Target, a TfoX N-terminal domain-containing protein from a Rhodospirillales bacterium: MAGTHVADLQSLISRMAPKMGDGVRLECKRFFSGAAAYADGRIFMTLTPAGLALKLPEHGRATLMAAGGRPLRYFPNAPVKKEYVLCPSELGDEALAHWIALSVTFVQRKP

Starting design, a 65-residue helical minibinder: SRERRLRDRIAEELRRLYEYAGDLRRGREVEREIRRARNLREIREILRRRGESYEVVEDVIEAEQ

Predicted starting complex, target first:
């Protein structure tokens, strides 16, 4: 159901964009058979059969893991994607906006 | 060679990304294209033409170092 991933992620971005302020351009695109979101051309979030995952700095990853997040593997036996965490399924919009904002800041500061 | 192993690893990873999502045809197509690539520049171009992120390739490269 790759088409539904793009639609779902685009919908999420549309809800979150007003909460991010005016300085960042968010885009949603196909990511293989899932979807990915980009902040000023830098990937920061994916939505795939594995779930919703955010690219985060090390401290953010540790905190989200403690709150129910999990390591990201895109398929069984795949390598863990070190900079990502799968979000817990029960995050409300306020909590998710916080994590998305942290993720966007993280990828924009990368070299 | 190390470069051949890296290319084959990349091809397998990308194929499986599509297969896990149920897109067996695109998985095979991408695998074939990557296995024909002569270097990382050609792989980057393949992904760019397909509108796909190069990040998965970067992850494989980092893991092999």
């Amino acid at each position: 159901m790759a088409g539904t991933h793009v639609a779902d992620l685009q919908s999420l971005i549309s809800r979150m964009a007003p909460k991010m302020g005016d300085g960042v351009r968010l885009e949603c695109k196909r990511f293989f058979s899932g979807a990915a979101a980009y902040a000023d051309g830098r990937i920061f979030m994916t939505l795939t059969p594995a779930g919703l995952a955010l690219k985060l700095p090390e401290h953010g990853r540790a905190t989200l893991m403690a709150a129910g997040g999990r390591p990201l593997r895109y398929f069984p036996n795949a390598p863990v994607k070190k900079e990502y965490v799968l979000c817990p399924s029960e995050l409300g919009d306020e909590a998710l906006a916080h994590w998305i904002a942290l993720s966007v800041t993280f990828v924009q500061r990368k070299p | 060679s190390r470069e051949r192993r890296l290319r084959d690893r990349i091809a397998e990873e990308l194929r499986r990304l599509y297969e896990y999502a149920g897109d067996l045809r695109r998985g095979r197509e991408v695998e074939r294209e990557i296995r024909r690539a002569r270097n990382l520049r050609e792989i980057r171009e393949i992904l760019r033409r397909r509108g796909e992120s190069y990040e998965v390739v970067e992850d494989v490269i980092e893991a092999e170092q």

The site centres on the target's aromatic residues F31, F32, Y74 and F75, bordered by positively charged R30, K55, K81 and K82. The binder meets the rings mainly with its first and fourth helices and pairs acidic side chains with the border. All structures here are computed, and each change in binding reflects a model's judgment of the interface rather than a measurement. Every variant is made from, and compared with, the best design so far, called the incumbent.

## Variant 1: Y18F, D59L

Binder Y18 rests on target F32, and binder D59 forms a salt bridge with target K81. The pair of mutations reads as a probable loss in predicted affinity. No reliable binding pose emerges. Losing the salt bridge may be responsible, though the missing tyrosine hydroxyl could also matter.

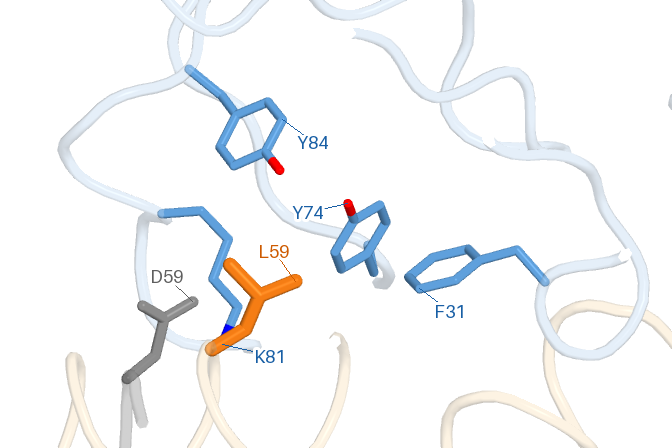
D59L is shown near target F31, Y74, K81 and Y84, with the old side chain gray, the new one orange and target residues blue. In every panel, a dashed line is a polar contact in that particular model; the text counts only contacts that most of the models share.

## Variant 2: L17N, S53A, E62I

Binder L17 lies against target F32, Y74 and F75, while S53 touches target F31 and E62 pairs with target K82. Following these mutations, the target is predicted to be bound less well. The binder's placement becomes uncertain, perhaps because a polar amide suits the aromatic cluster poorly or because a charge pair is lost.

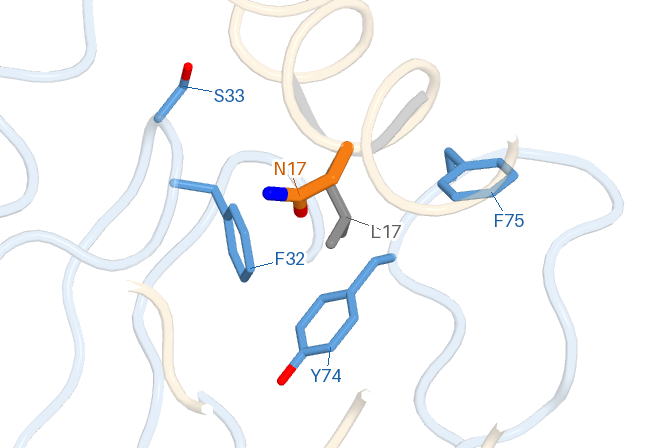
L17N is overlaid on the incumbent's pose beside target F32, Y74 and F75.

## Variant 3: R9K, R16S, A21S

Along the binder's first helix, R9 grazes target P79, R16 leans on target F75, and A21 meets target S33. The predicted effect is that binding gets neither stronger nor weaker, and the incumbent stays. Binder K9 has no steady partner, but both serines keep the old contacts, suggesting that the long side chain at 16 is dispensable.

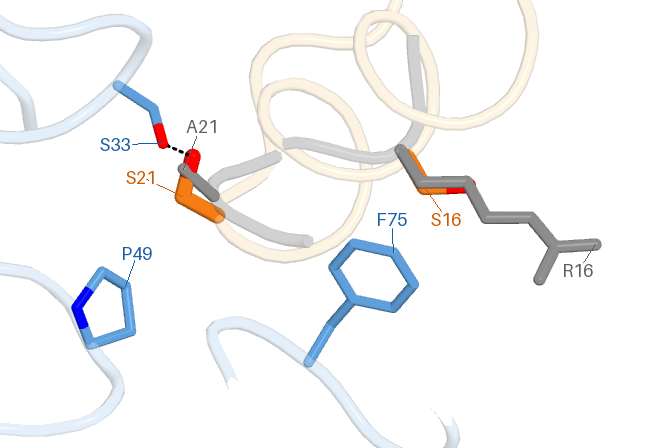
A21S and R16S appear with target S33, P49 and F75.

## Variant 4: L47D, S53M

L47, in the binder's third helix, only brushes target F32, and loop residue S53 sits against target F31. In silico, these mutations should lower affinity. The model finds no convincing pose. A carboxylate near a phenyl ring and extra bulk in the loop are both plausible causes.

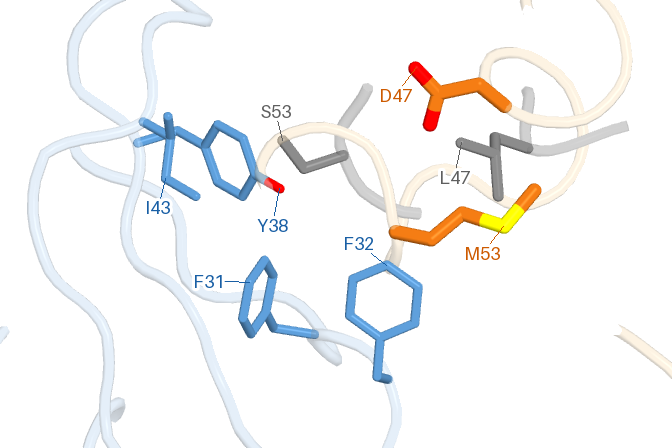
S53M and L47D are overlaid on the incumbent's pose near target F31, F32, Y38 and I43.

## Variant 5: E52N

Binder loop residue E52 forms a salt bridge with target R30, and both touches target F32 and hydrogen-bonds to its backbone. The prediction is a large gain in affinity, so E52N is carried forward.

The pose shifts, and N52 hydrogen-bonds to the target's R30 backbone and Y38 while resting on F31. Binder V56 gains a backbone hydrogen bond to target K81, and binder E58 pairs with target K55. The shorter, neutral amide can both donate and accept hydrogen bonds, and it apparently permits a fit worth more than the original salt bridge.

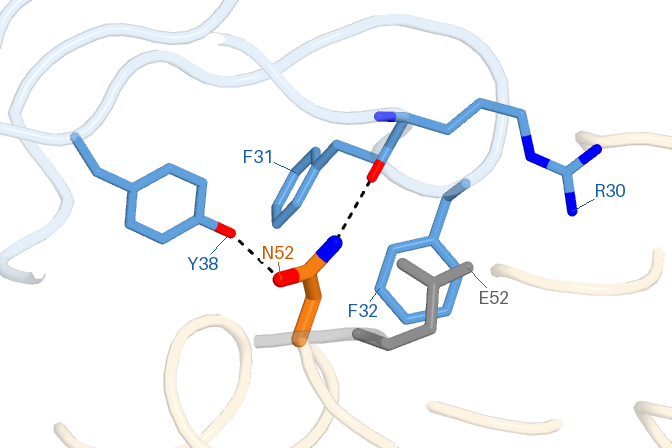
E52N appears among target R30, F31, F32 and Y38.

## Variant 6: R16M, V57D

Binder R16 lies on target F75, and V57, in the fourth helix, just reaches target K81. After these mutations, the target is expected to be bound far less well. M16 keeps its contact, but the binder shifts: N52 loses its bond to target R30, and both N52 and V56 leave target F31. The new aspartate may disturb this region, although it is not tested alone.

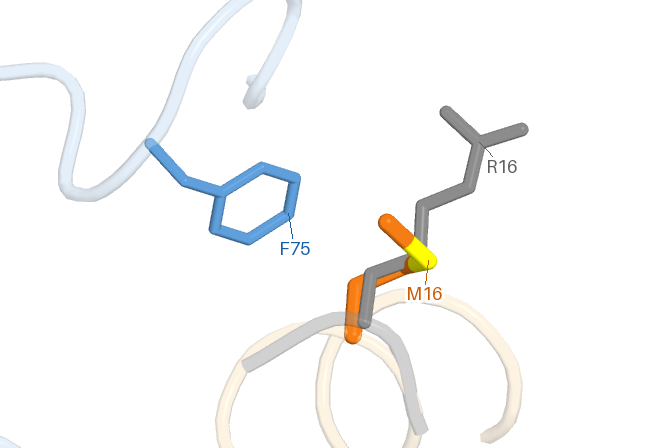
R16M is shown beside target F75.

## Variant 7: A21R

Binder A21 now fits against target F32 and S33. The predicted effect of arginine here is that binding gets much weaker. No dependable pose remains, which suggests that a long, charged side chain cannot fit where a methyl group does.

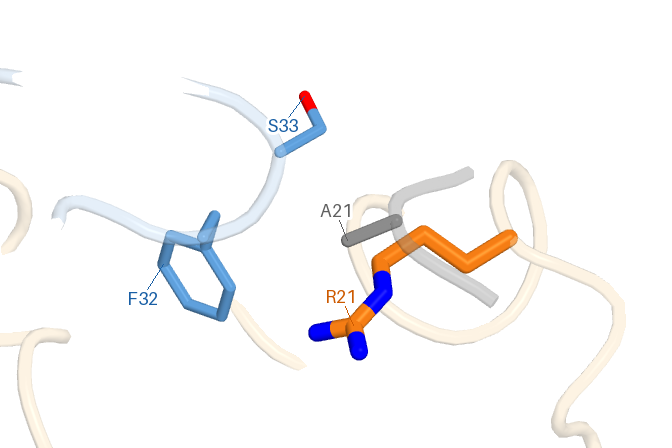
A21R appears with target F32 and S33.

## Variant 8: E13K, N52S, E58D

Binder E13 touches target F75 and P79 and pairs with K81. Binder N52 bonds to target R30 and Y38, and E58 pairs with target K55. By computation, affinity should fall sharply. The complex is no longer well defined. Lysine could repel target K81, while the two shortened side chains may miss their partners.

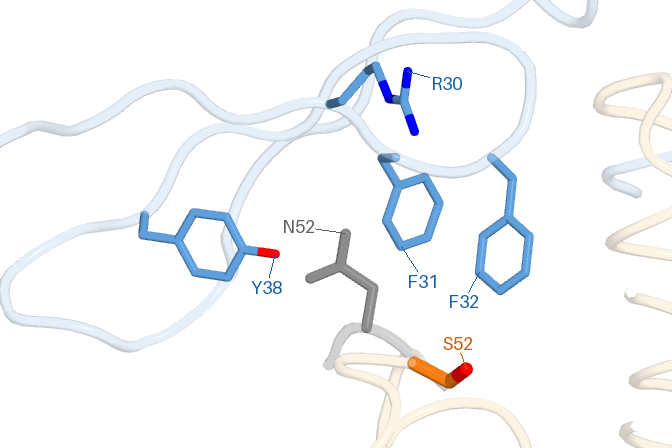
N52S is overlaid on the incumbent's pose among target R30, F31, F32 and Y38.

## Variant 9: L17D

Binder L17 nestles among target F32, Y74 and F75. This mutation reads as a large loss in predicted affinity. The binder cannot be placed with confidence, presumably because aspartate gives up nonpolar packing and must shed water to sit among the rings.

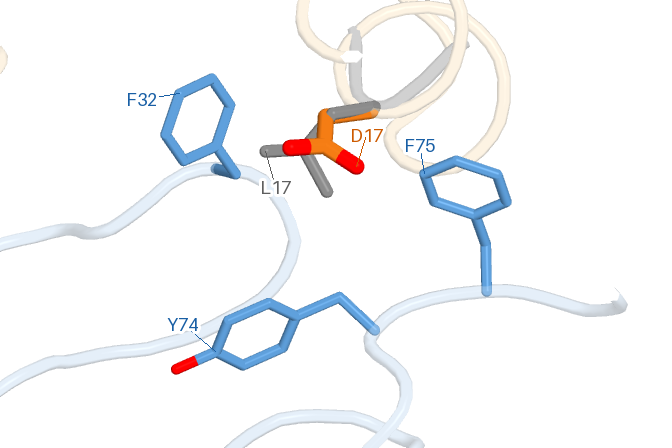
L17D is overlaid on the incumbent's pose against target F32, Y74 and F75.

## Variant 10: R16W, Y18G, E58Y

Binder R16, Y18 and E58 meet target F75, F32 and K55, respectively. Following these mutations, predicted binding is far poorer. With no trustworthy pose, the cause is open, but glycine removes an aromatic contact and may loosen the helix, and tyrosine cannot keep the salt bridge.

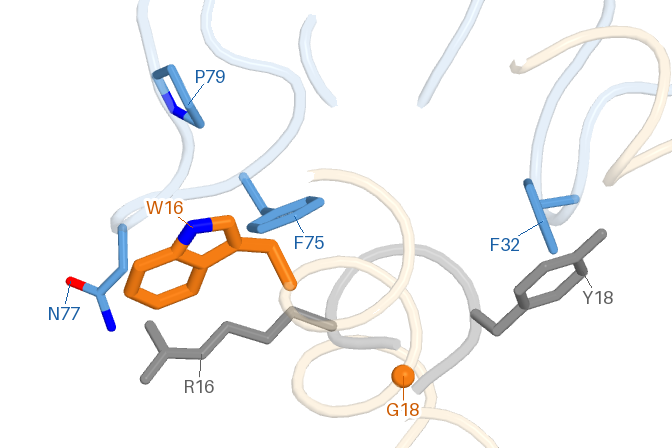
R16W and Y18G appear with target F32, F75, N77 and P79.

## Variant 11: Y20M, A21F, E55Y

Binder Y20 covers target F75 and P76, A21 adjoins target F32 and S33, and E55 touches target I43. The expected result is that binding gets much weaker. No clear pose is found. Crowding at binder position 21 would agree with A21R, though the other mutations may contribute.

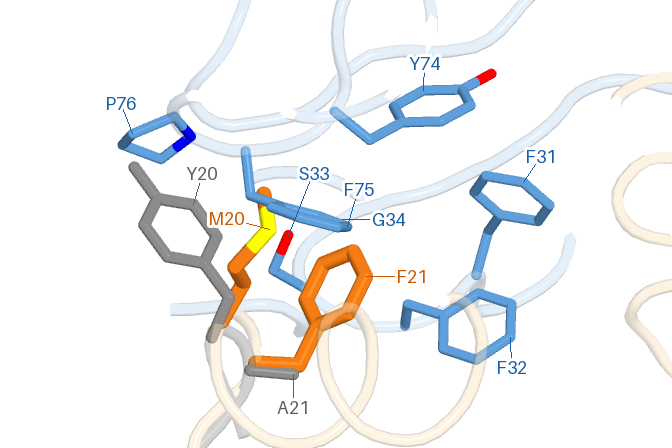
A21F and Y20M are overlaid on the incumbent's pose near target F32, S33, F75 and P76.

## Variant 12: Y18R, A21I, N52D

Binder Y18 and A21 both contact target F32, while N52 bonds to the target's R30 backbone and Y38. In silico, these mutations should greatly lower affinity. The pose is uncertain. Aspartate lacks asparagine's side-chain hydrogen-bond donor, which may compound the lost ring at 18 and added bulk at 21.

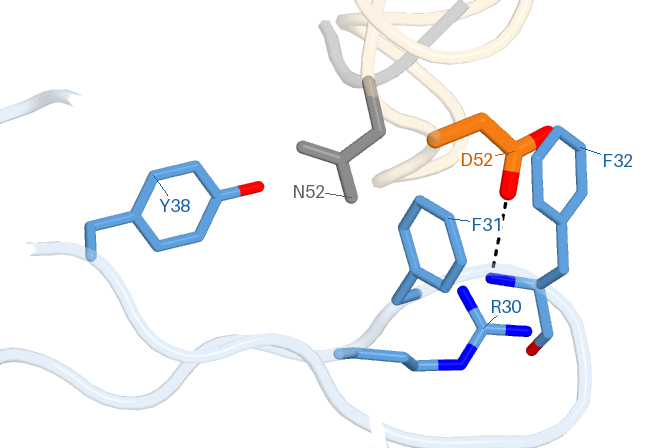
N52D appears among target R30, F31, F32 and Y38.

## Variant 13: V56T

Binder V56 presses on target F31 and F32, and its backbone bonds to target K81. The prediction is a large loss in affinity. In the shifted pose, T56 has no steady contact, and the binder's links from N52 to target R30 and from E58 to target K55 disappear. Threonine nearly matches valine in shape, so polarity is the likely problem.

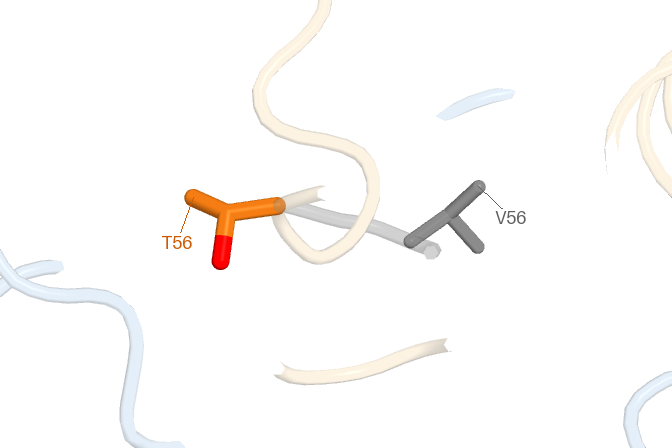
V56T is shown with the old binder laid onto the new pose, with no target residue close enough to draw.

## Variant 14: L17M, E55T

Binder L17 contacts target F32, Y74 and F75, and binder E55 rests on target I43. With these mutations, the target is predicted to be bound better, and both join the incumbent. The new residues keep the same partners, while binder N52 leaves target F31, so the contacts do not explain the gain. Flexible methionine may simply fit the rings more closely.

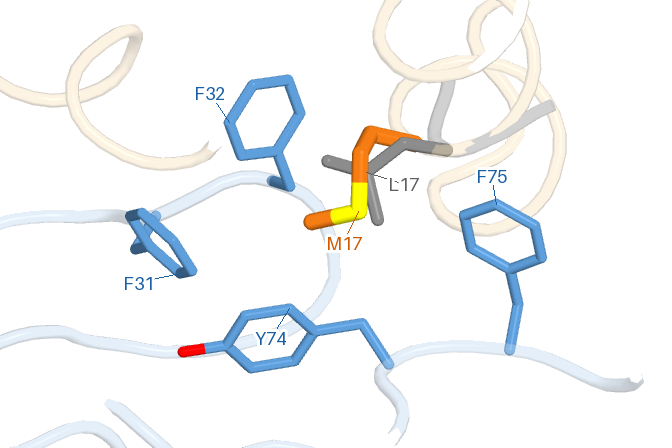
L17M appears among target F31, F32, Y74 and F75.

## Variant 15: L14A, A21G, N52L

Binder L14 and N52 now only graze target F32 and Y38, respectively, while A21 sits against target F32 and S33. Binding is predicted to become much weaker. L52 settles on target F31 and F32, but G21 makes only glancing contacts and binder E13 leaves target P79. A more flexible helix or the missing amide could outweigh the added packing.

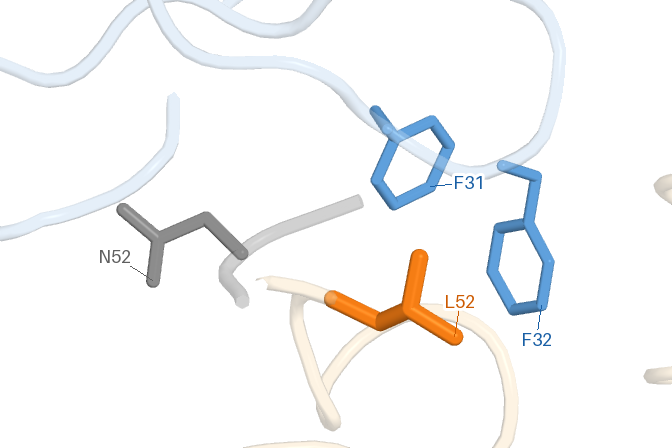
N52L is shown near target F31 and F32, with the old binder laid onto the new pose.

## Variant 16: R16H, A21T, T55S

Binder R16 touches target F75, A21 touches target F32 and S33, and T55 touches target I43. In the model, affinity should drop steeply. No reliable pose results. Branched threonine may suit the close helical position 21 poorly, but its effect is not isolated.

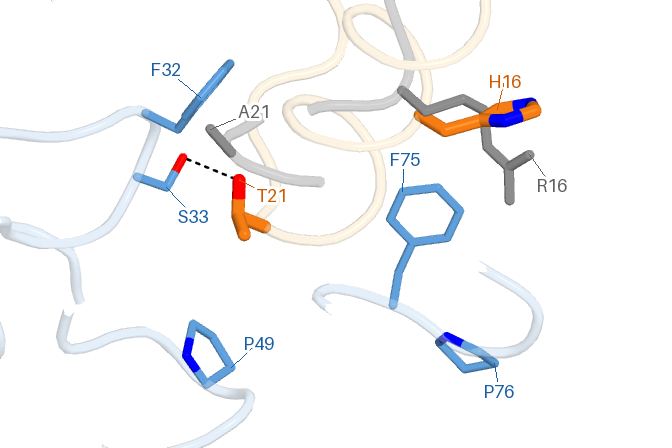
A21T and R16H appear with target F32, S33, P49, F75 and P76.

## Variant 17: L14A, R16G, D23E

Binder L14 skims target F32, R16 lies on target F75, and loop residue D23 has no steady partner. Together the mutations read as a large gain in predicted affinity, and all are kept.

The pose shifts so that A14 packs against target F32 and E23 hydrogen-bonds to target S33, while G16 scarcely reaches target F75. Binder Y20 gains target P49, N52 bonds to the target's F32 backbone, and A21 loses its packing. Smaller side chains may let the helix reseat while the longer glutamate extends its reach, but no single mutation can be credited.

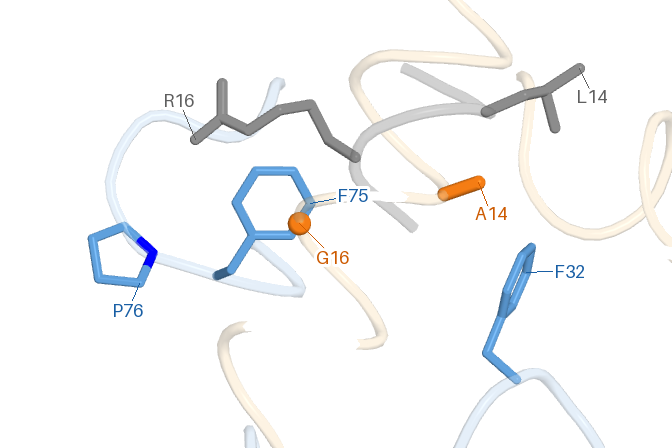
R16G and L14A appear with target F32, F75 and P76.

## The resulting design

The best design carries L14A, R16G, L17M, D23E, E52N and E55T. Its interface is modelled with confidence, and its predicted binding is far better than that of the starting design.

Final sequence: SRERRLRDRIAEEARGMYEYAGELRRGREVEREIRRARNLREIREILRRRGNSYTVVEDVIEAEQ

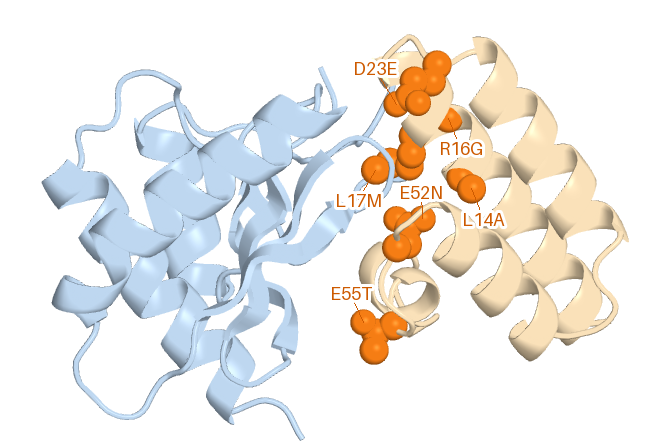
The final complex shows the target in pale blue and the binder in pale orange, with side chains that differ from the start as orange spheres.

## What the target wants

The predictions favor a nonpolar face over the target's aromatic cluster. Binder M17, V56 and V60 cover target F31 and F32, with A14 and Y18 also on target F32 and Y20 on target P49, F75 and P76. Around this core, they favor a neutral amide at binder position 52. The favored design also places E13 beside target K81 and makes hydrogen bonds from E23 to target S33, from D59 to target Y38, and from E62 to the target's K82 and E83 backbone. Binder positions 14 and 16 can be small.

The clearest things to avoid, each predicted from a single mutation, are aspartate at binder position 17, even a modestly polar side chain at 56, and a long, charged one at 21. Combined mutations add weaker evidence for keeping alanine or serine at 21, tyrosine at 18 and an acid at 13.